Reading the interface of a minibinder for a Shewanella ArsR-family regulator

The starting design is a 63-residue minibinder with three helices, modelled against an ArsR-family transcriptional regulator from Shewanella.

Target sequence: MKQRIIVKANIFKALGHPTRLWMVEQLAQGEKCVCEFVEGVDVDFSTISKHLSVLRHAGIVDMEKRGKQIFYRLTMPCLMTSLHCIDGLLDLQIQKQIALIE

Starting binder: MSEAERELHRLYKSAPEDLAGDLWLIVDRYMSKADNEEDMRRLMAEALAEMERTLREFREANQ

Structure prediction before any mutation:
């Protein structure tokens, strides 16, 4: 049990970055070649590599070389269900903000 | 962005497609070791050196 709590905490720490959440959302659409991440974000090449390594070491994504290209994929697509719960909370908070203005 | 990071990015983008995966694995191996920005700068310079060596060896093998 104690080890499982540590692993869960590390997963949440790995998800605790806007770029890494974006990468997870992209991978929820399917496997992606590393080239798609390099072109899809306006950040440094090394930063992309570091973010992907953080996700991989937390067990959130896998990396596989296919031919001469590197592909990434989610290890557990069900993660998106949990993230969608957070979207619901955000929507409620936005509704409260709009109600205060109007 | 450091000079090393800029050159690493340029070499990756201009490299033969046959090496794209191998060069990414070099970057991944070094960046996986980084614990802070100071480490990233140092490890990036090491990754650059290895990438340059790999590209040189590839060109020599294809002469």
């Amino acid at each position: 049990m104690k080890q499982r709590i540590i692993v869960k905490a590390n997963i949440f720490k790995a998800l605790g970055h806007p770029t890494r959440l974006w990468m997870v959302e992209q991978l929820a659409q399917g496997e992606k070649c590393v080239c798609e991440f390099v072109e899809g974000v306006d950040v440094d090449f090394s930063t992309i590599s570091k973010h992907l390594s953080v996700l991989r070491h937390a067990g959130i994504v896998d990396m596989e070389k296919r031919g001469k290209q590197i592909f990434y994929r989610l290890t557990m697509p069900c993660l998106m269900t949990s993230l969608h719960c957070i979207d619901g909370l955000l929507d409620l908070q936005i509704q409260k903000q709009i109600a205060l203005i109007e | 962005m450091s000079e090393a990071e800029r050159e690493l990015h340029r070499l990756y983008k201009s490299a033969p497609e046959d090496l794209a995966g191998d060069l990414w694995l070099i970057v991944d191996r070094y960046m996986s070791k980084a614990d802070n920005e100071e480490d990233m700068r140092r490890l990036m310079a090491e990754a650059l050196a290895e990438m340059e060596r790999t590209l040189r060896e590839f060109r020599e093998a294809n002469q």

The binder's first helix lies over target D44, F45 and S46. Its second sets W24 among target V34, F45, I48, S49 and I70, and forms salt bridges from D22 to target K65 and from D28 to target R56. Its third touches target S46 through M44.

Every structure and outcome here comes from computation, and none from an experiment. Each round makes swaps in the running best, which is initially the starting design. Residues belong to the binder unless marked as the target's.

Q: Round 1 makes L25P and D28L in the second helix. L25 rests against target M63 and I70, while D28 pairs with target R56 and touches target M63. How does predicted binding shift, if at all?

A: It shifts downward, and the starting design stays. The variant cannot be placed reliably on the target. Proline may disrupt the helix, and leucine cannot form a salt bridge, so either could be responsible.

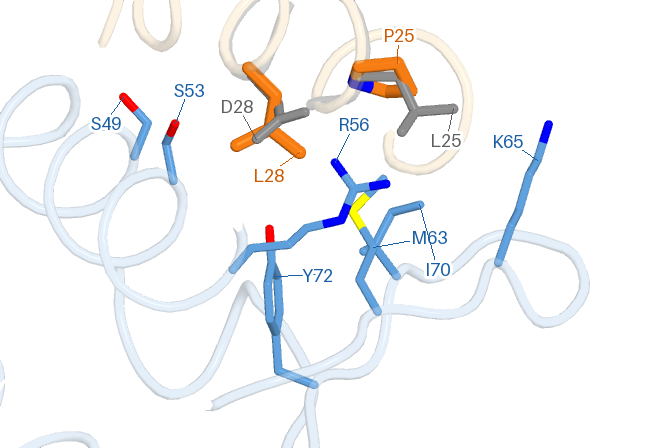
D28L and L25P near target R56, M63 and I70, with old side chains in gray, new ones in orange and target residues in blue. In every panel, a dashed line is a polar contact in that particular model; the text follows the consensus of the predictions, so the two can differ.

Q: Round 2 tries E17D and M31A, also in the second helix. E17 grazes target K68 and Q69, and M31 leans on target S49. Good or bad for predicted binding?

A: Neither, so the swaps are dropped. D17 and A31 only brush the target, while M40 gains contact with target K50, perhaps making up for the shortened side chain at 31.

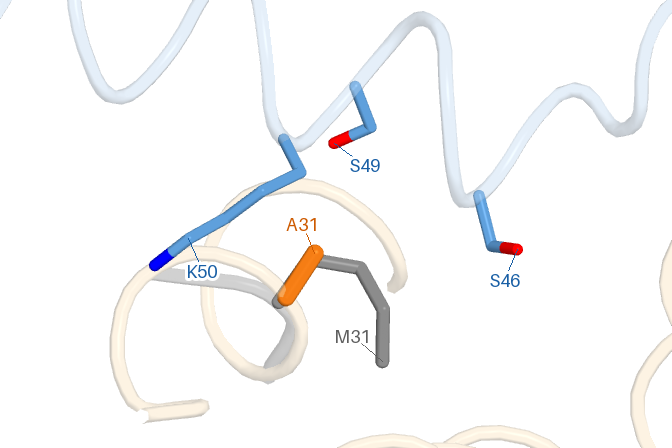
M31A beside target S46, S49 and K50.

Q: Round 3 lengthens two second-helix acids with D18E and D28E. D18 skims target K68, and D28 pairs with target R56. True or false: this variant is predicted to outperform the running best?

A: False, the two roughly tie, and nothing is kept. E18 settles against target K68, and E28 retains the salt bridge, suggesting that either acid can serve there.

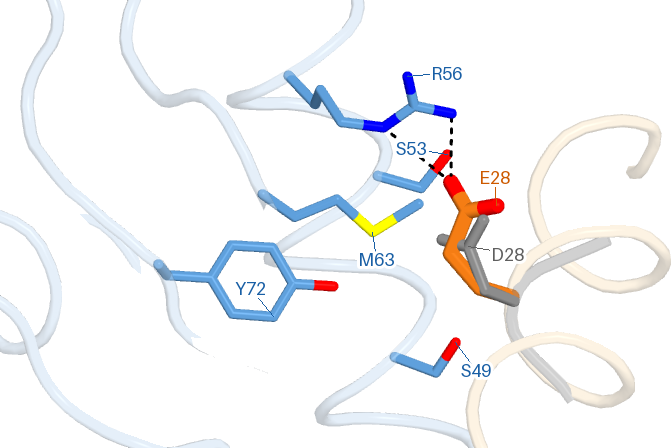
D28E near target R56, M63 and Y72.

Q: Round 4 combines L8Q, A20Y and L25I. In the first helix, L8 contacts target F45. In the second, A20 grazes target K68 and Q69, and L25 meets target M63 and I70. Say whether the set hurts or helps predicted binding.

A: It hurts and is discarded. No dependable bound structure emerges to explain why. A polar group against phenylalanine, a bulky tyrosine and a beta-branched residue in a helix are all possible costs.

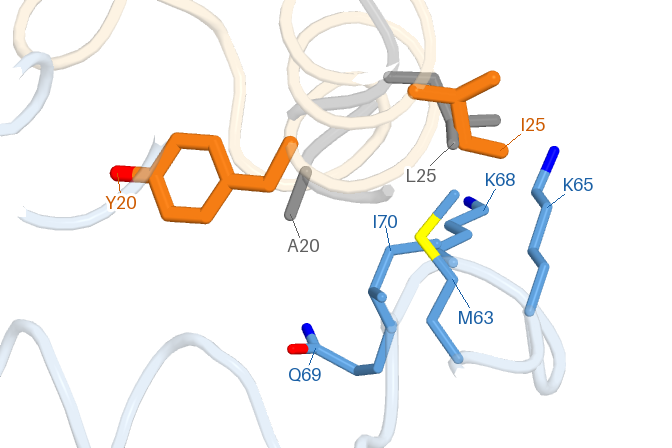
L25I and A20Y near target M63, K68, Q69 and I70.

Q: Round 5 makes E5L and W24Y. First-helix E5 sits near the like-charged target D44 and hydrogen-bonds to target S46. W24 covers a largely hydrophobic patch and hydrogen-bonds to target Y72. Would the pair help or hurt the modelled interaction?

A: Hurt, badly, so the starting design stands. The binder's placement becomes uncertain. Tyrosine plausibly covers the patch less well than tryptophan's double ring, although E5L may contribute.

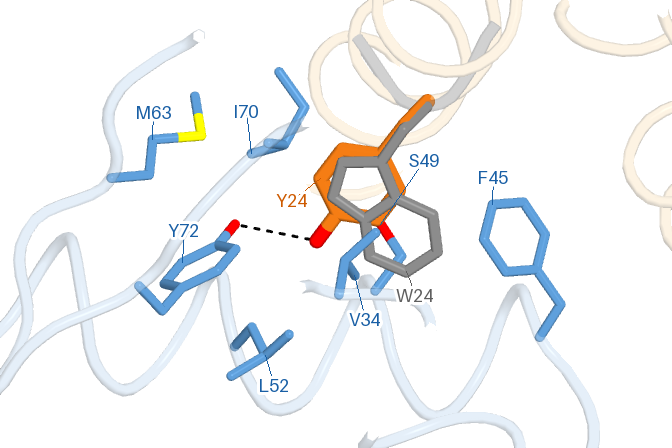
W24Y among target V34, F45, I70 and Y72.

Q: Round 6 tries M1S and H9I. M1, at the chain's tip, touches target D44, and first-helix H9 lies against target F45. Which way, if any, does predicted binding shift?

A: Upward, and this becomes the running best. S1 makes no lasting contact, I9 reaches target D42, V43 and F45, and K13 gains a hydrogen bond to the backbone of target V41. The first helix may sit better, but neither swap can be credited alone.

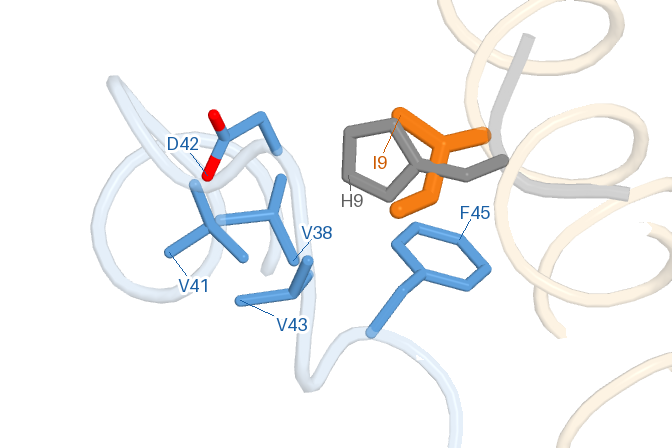
H9I beside target D42, V43 and F45.

Q: Round 7 brings E5S, L8A and D18E. E5 hydrogen-bonds to the backbone of target D44, F45 and S46, still close to a like charge. L8 now only grazes target F45, as D18 does target K68. Good or bad for predicted binding?

A: Very good, and all three carry forward. S5 keeps bonds to the backbone of target F45 and S46 and hydrogen-bonds to target D44, while A8 fits against target F45. E18 remains peripheral. Relief of charge repulsion and a closer fit of small side chains are likely reasons.

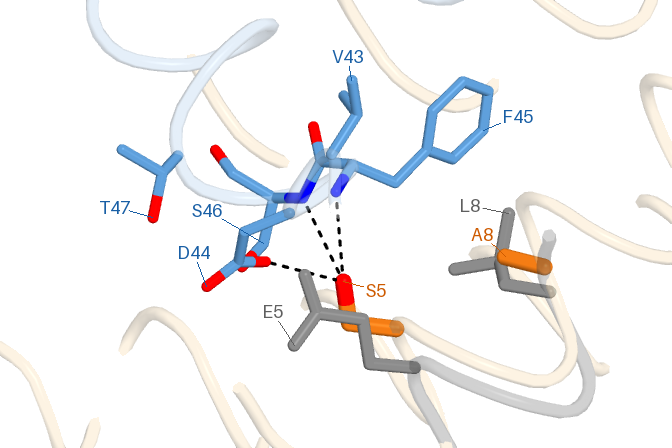
E5S and L8A beside target D44, F45 and S46.

Q: Round 8 makes S1N and G21Y. S1 now touches target D44, and second-helix G21 shares a backbone-to-backbone hydrogen bond with target K68. True or false: the variant beats the running best in predicted binding?

A: False, it falls far behind and is dropped. N1 still touches target D44. Y21 meets target K65 and I70, but the backbone bond and D22's salt bridge disappear. The ring probably crowds a spot where glycine allows close approach.

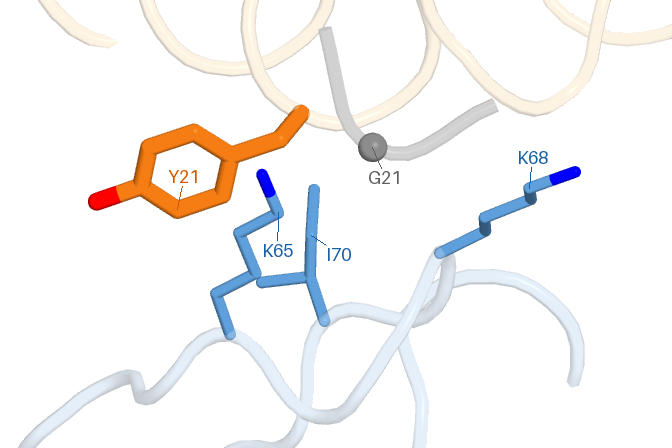
G21Y near target K65, K68 and I70.

Q: Round 9 pairs Y12F with A34G. First-helix Y12 contacts target V34, V38 and F45, and the backbone of loop residue A34 hydrogen-bonds to target K50. Does this hurt or help predicted binding?

A: It hurts greatly, and neither swap stays. F12 loses target V34, G34 keeps its bond, and S5, K13 and M31 each give up hydrogen bonding. Tyrosine's hydroxyl may help seat the first helix, or glycine may loosen the loop.

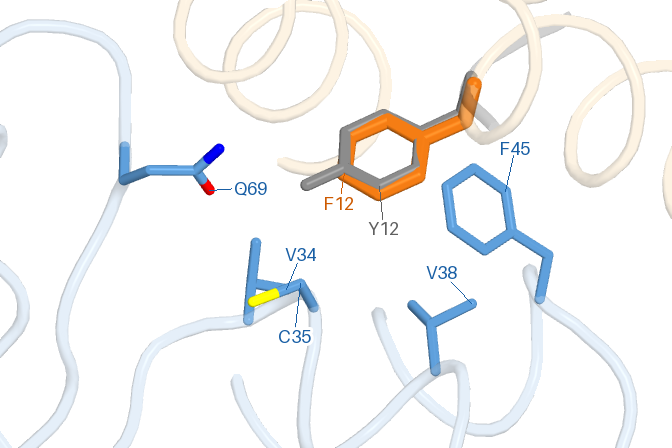
Y12F beside target V34, V38 and F45.

Q: Round 10 tries A8G, I9V and M40F. A8 touches target F45, I9 touches target V43 and F45, and third-helix M40 meets target S46 and K50. Would these help or hurt the computed interaction?

A: Hurt, by a wide margin, leaving the running best unchanged. G8 hardly reaches target F45 and V9 loses target V43, while F40 keeps methionine's partners. Thinner packing and glycine's poor helix-forming tendency are plausible causes.

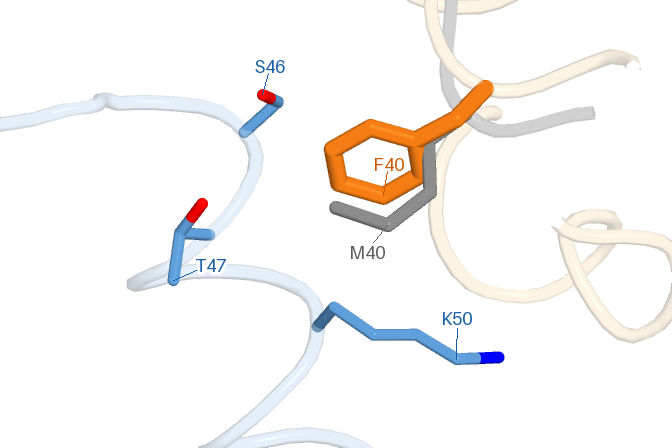
M40F beside target S46, T47 and K50.

Q: Round 11 makes G21A, M31I and M40E. G21 bonds to the backbone of target K68, M31 contacts target S46, S49 and K50, and M40 meets target S46 and K50. How does predicted binding move, if at all?

A: Downward, so the set is dropped. A21 preserves the backbone bond and adds packing, but I31 and E40 both lose target S46, and I31 lacks the backbone hydrogen bond M31 makes to target K50. The cost may lie in replacing the methionines, though alanine is not cleared.

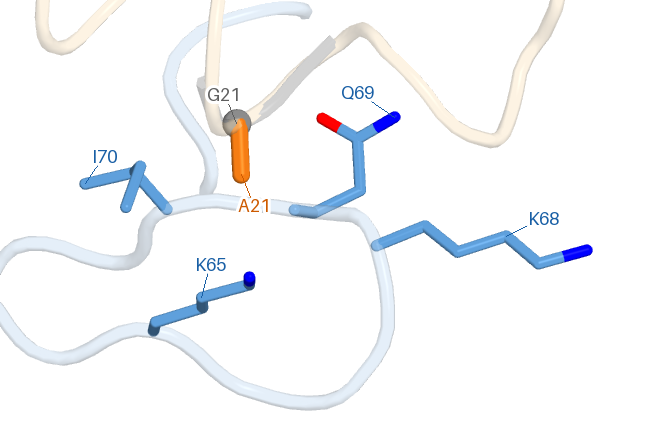
G21A near target K65, K68, Q69 and I70.

Q: Round 12 places E17Q and S32K at opposite ends of the second helix. E17 skims target K68, and S32 hydrogen-bonds to target S53. Good or bad for expected binding?

A: Bad, and the running best holds. Q17 gains a hydrogen bond to target Q69, but K32 loses the one to target S53. Lysine may also be unwelcome near the positive target K50 and R56.

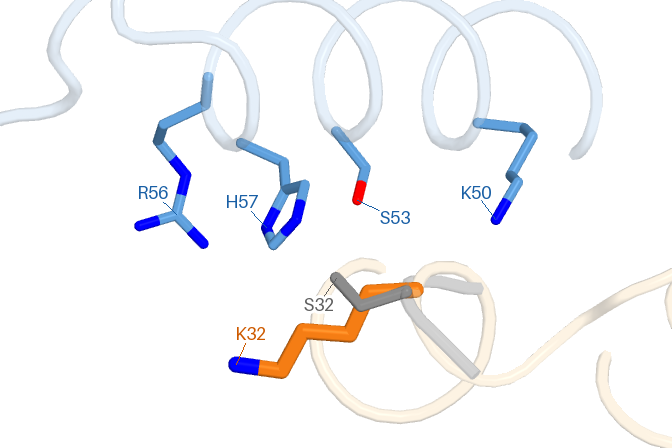
S32K near target K50, S53 and R56.

Q: Round 13 tries I9H and A20T. I9 lies against target V43 and F45, and A20 brushes target K68 and Q69. True or false: the variant is predicted to outperform the running best?

A: True, and it takes over. H9 contacts target V38 and F45, T20 only grazes target K68, and S5 gains a hydrogen bond to target S46. Position 9 has now changed in both directions within improving pairs, so the partner swaps or the surroundings may matter. The contacts do not settle it.

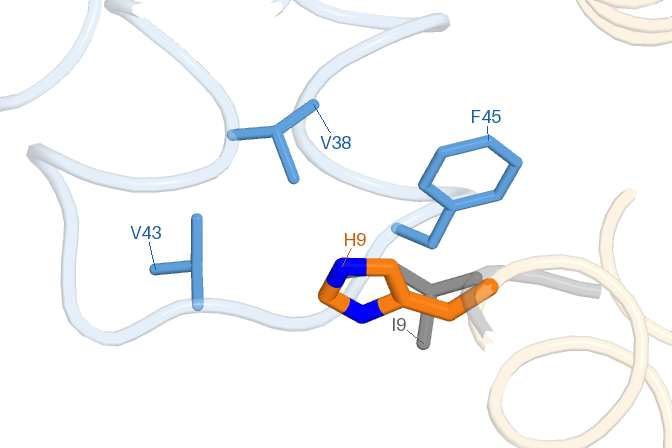
I9H beside target V38, V43 and F45.

Q: Round 14 introduces S1Y and A8W, where S1 touches target D44 and A8 touches target F45. Say whether the pair hurts or helps modelled binding.

A: It hurts severely and is set aside. Y1 adds a hydrogen bond to the backbone of target V43, and W8 still meets target F45, so the contacts offer no clear explanation. Excess bulk is one possibility.

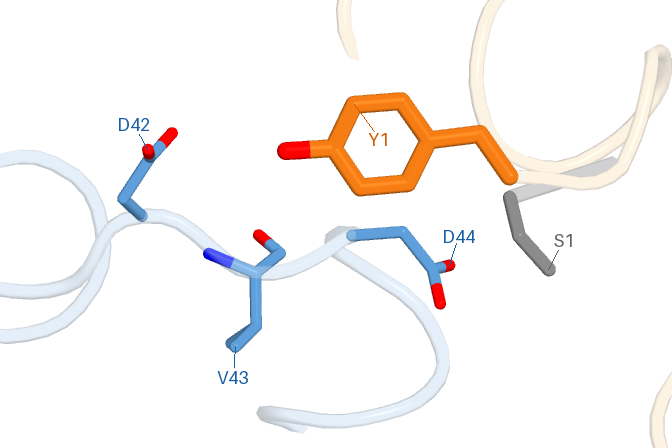
S1Y near target D42, V43 and D44.

Q: Round 15 combines S1E, Y12I and G21S. S1 meets target D44, Y12 rests on target F45, and G21 bonds to the backbone of target K68. Would this help or hurt the predicted interaction?

A: Hurt, heavily, and nothing carries forward. E1 puts negative charge beside target D44, I12 still touches target F45, and S21 gains packing but loses the backbone bond. Repulsion and crowding may both contribute.

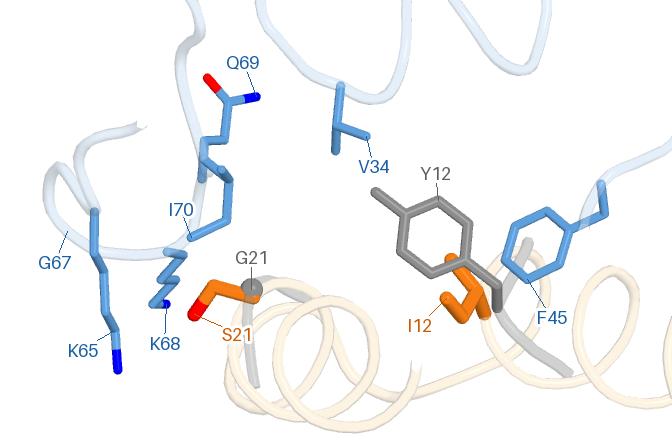
G21S and Y12I near target F45, K65, K68 and I70.

Q: Round 16 makes S1H, V27Y and D28Q. S1 touches target D44, second-helix V27 contacts target F45, and D28 pairs with target R56. What shift, if any, does predicted binding show?

A: A steep one downward, so the running best remains. H1 hydrogen-bonds to target D44, Y27 to target S46, and Q28 to target Y72 and the backbone of target S49 and S53. The salt bridge is gone, however, as is S32's bond to target S53. The new bonds may fail to repay those losses, or tyrosine may be too large.

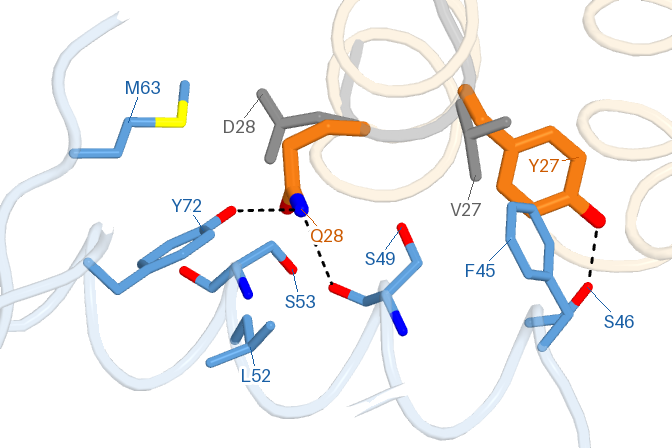
D28Q and V27Y near target F45, S46, S53 and Y72.

Q: Round 17 tries G21K and M44H. G21 holds its backbone bond with target K68, and third-helix M44 leans on target S46. Good or bad for predicted binding?

A: Very bad, and both are dropped. H44 adds a hydrogen bond to target S49, but K21 loses the backbone bond and lies against target K65. S5 loses bonds and A8 leaves target F45, suggesting that the binder shifts, perhaps to accommodate lysine.

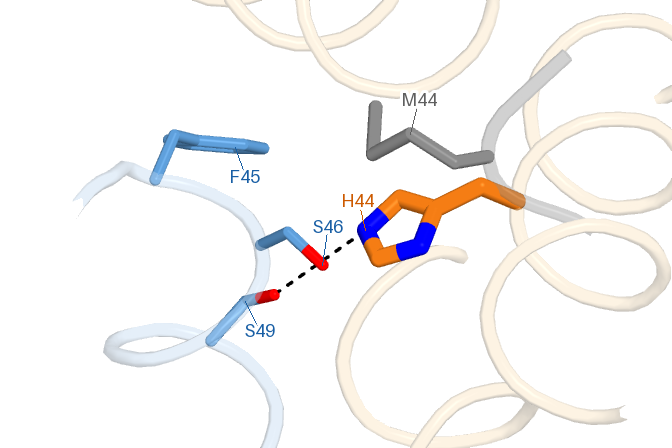
M44H beside target F45, S46 and S49.

The overall best is the round 13 design, predicted to bind far better than the start, with a confidently modelled interface. It carries M1S, E5S, L8A, D18E and A20T, with histidine back at position 9.

Final binder: SSEASREAHRLYKSAPEELTGDLWLIVDRYMSKADNEEDMRRLMAEALAEMERTLREFREANQ

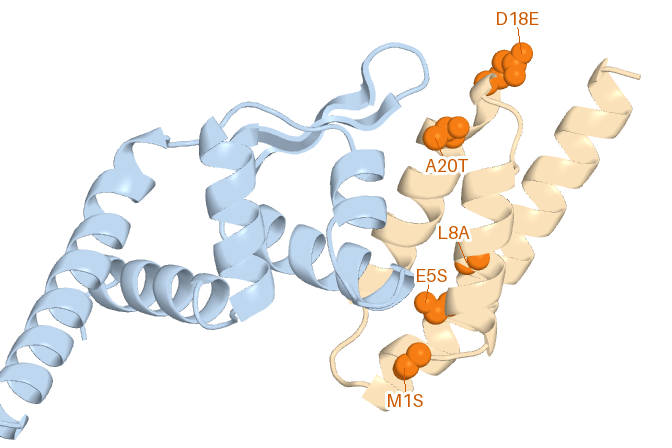
The whole final complex, with the target in pale blue, the binder in pale orange and side chains that differ from the start as orange spheres.

What does this target want from a binder? Since the swaps come in groups, preferences at single positions are inferences. Around target F45, the predictions favor a close fit from alanine at 8, tyrosine at 12 and valine at 27, with histidine or isoleucine at 9. Beside the acidic target D44, they favor small, neutral, polar residues, here serines at 1 and 5.

Along the second helix, they favor tryptophan at 24 and leucine at 25 on the hydrophobic patch, flanked by acids at 22 and 28 that pair with target K65 and R56. Glycine at 21 lets the backbones meet, and serine at 32 bonds to target S53. Methionines at 31, 40 and 44 cover the surface around target S46, though alanine at 31 is tolerated in one pairing.

The predictions argue against acids near target D44, larger residues at 21, bulky rings at 8 or 27, a neutral residue at 28, lysine at 32, and new prolines or glycines in the contacting helices. They favor keeping the close fit and the charge pairs over adding contacts at their expense.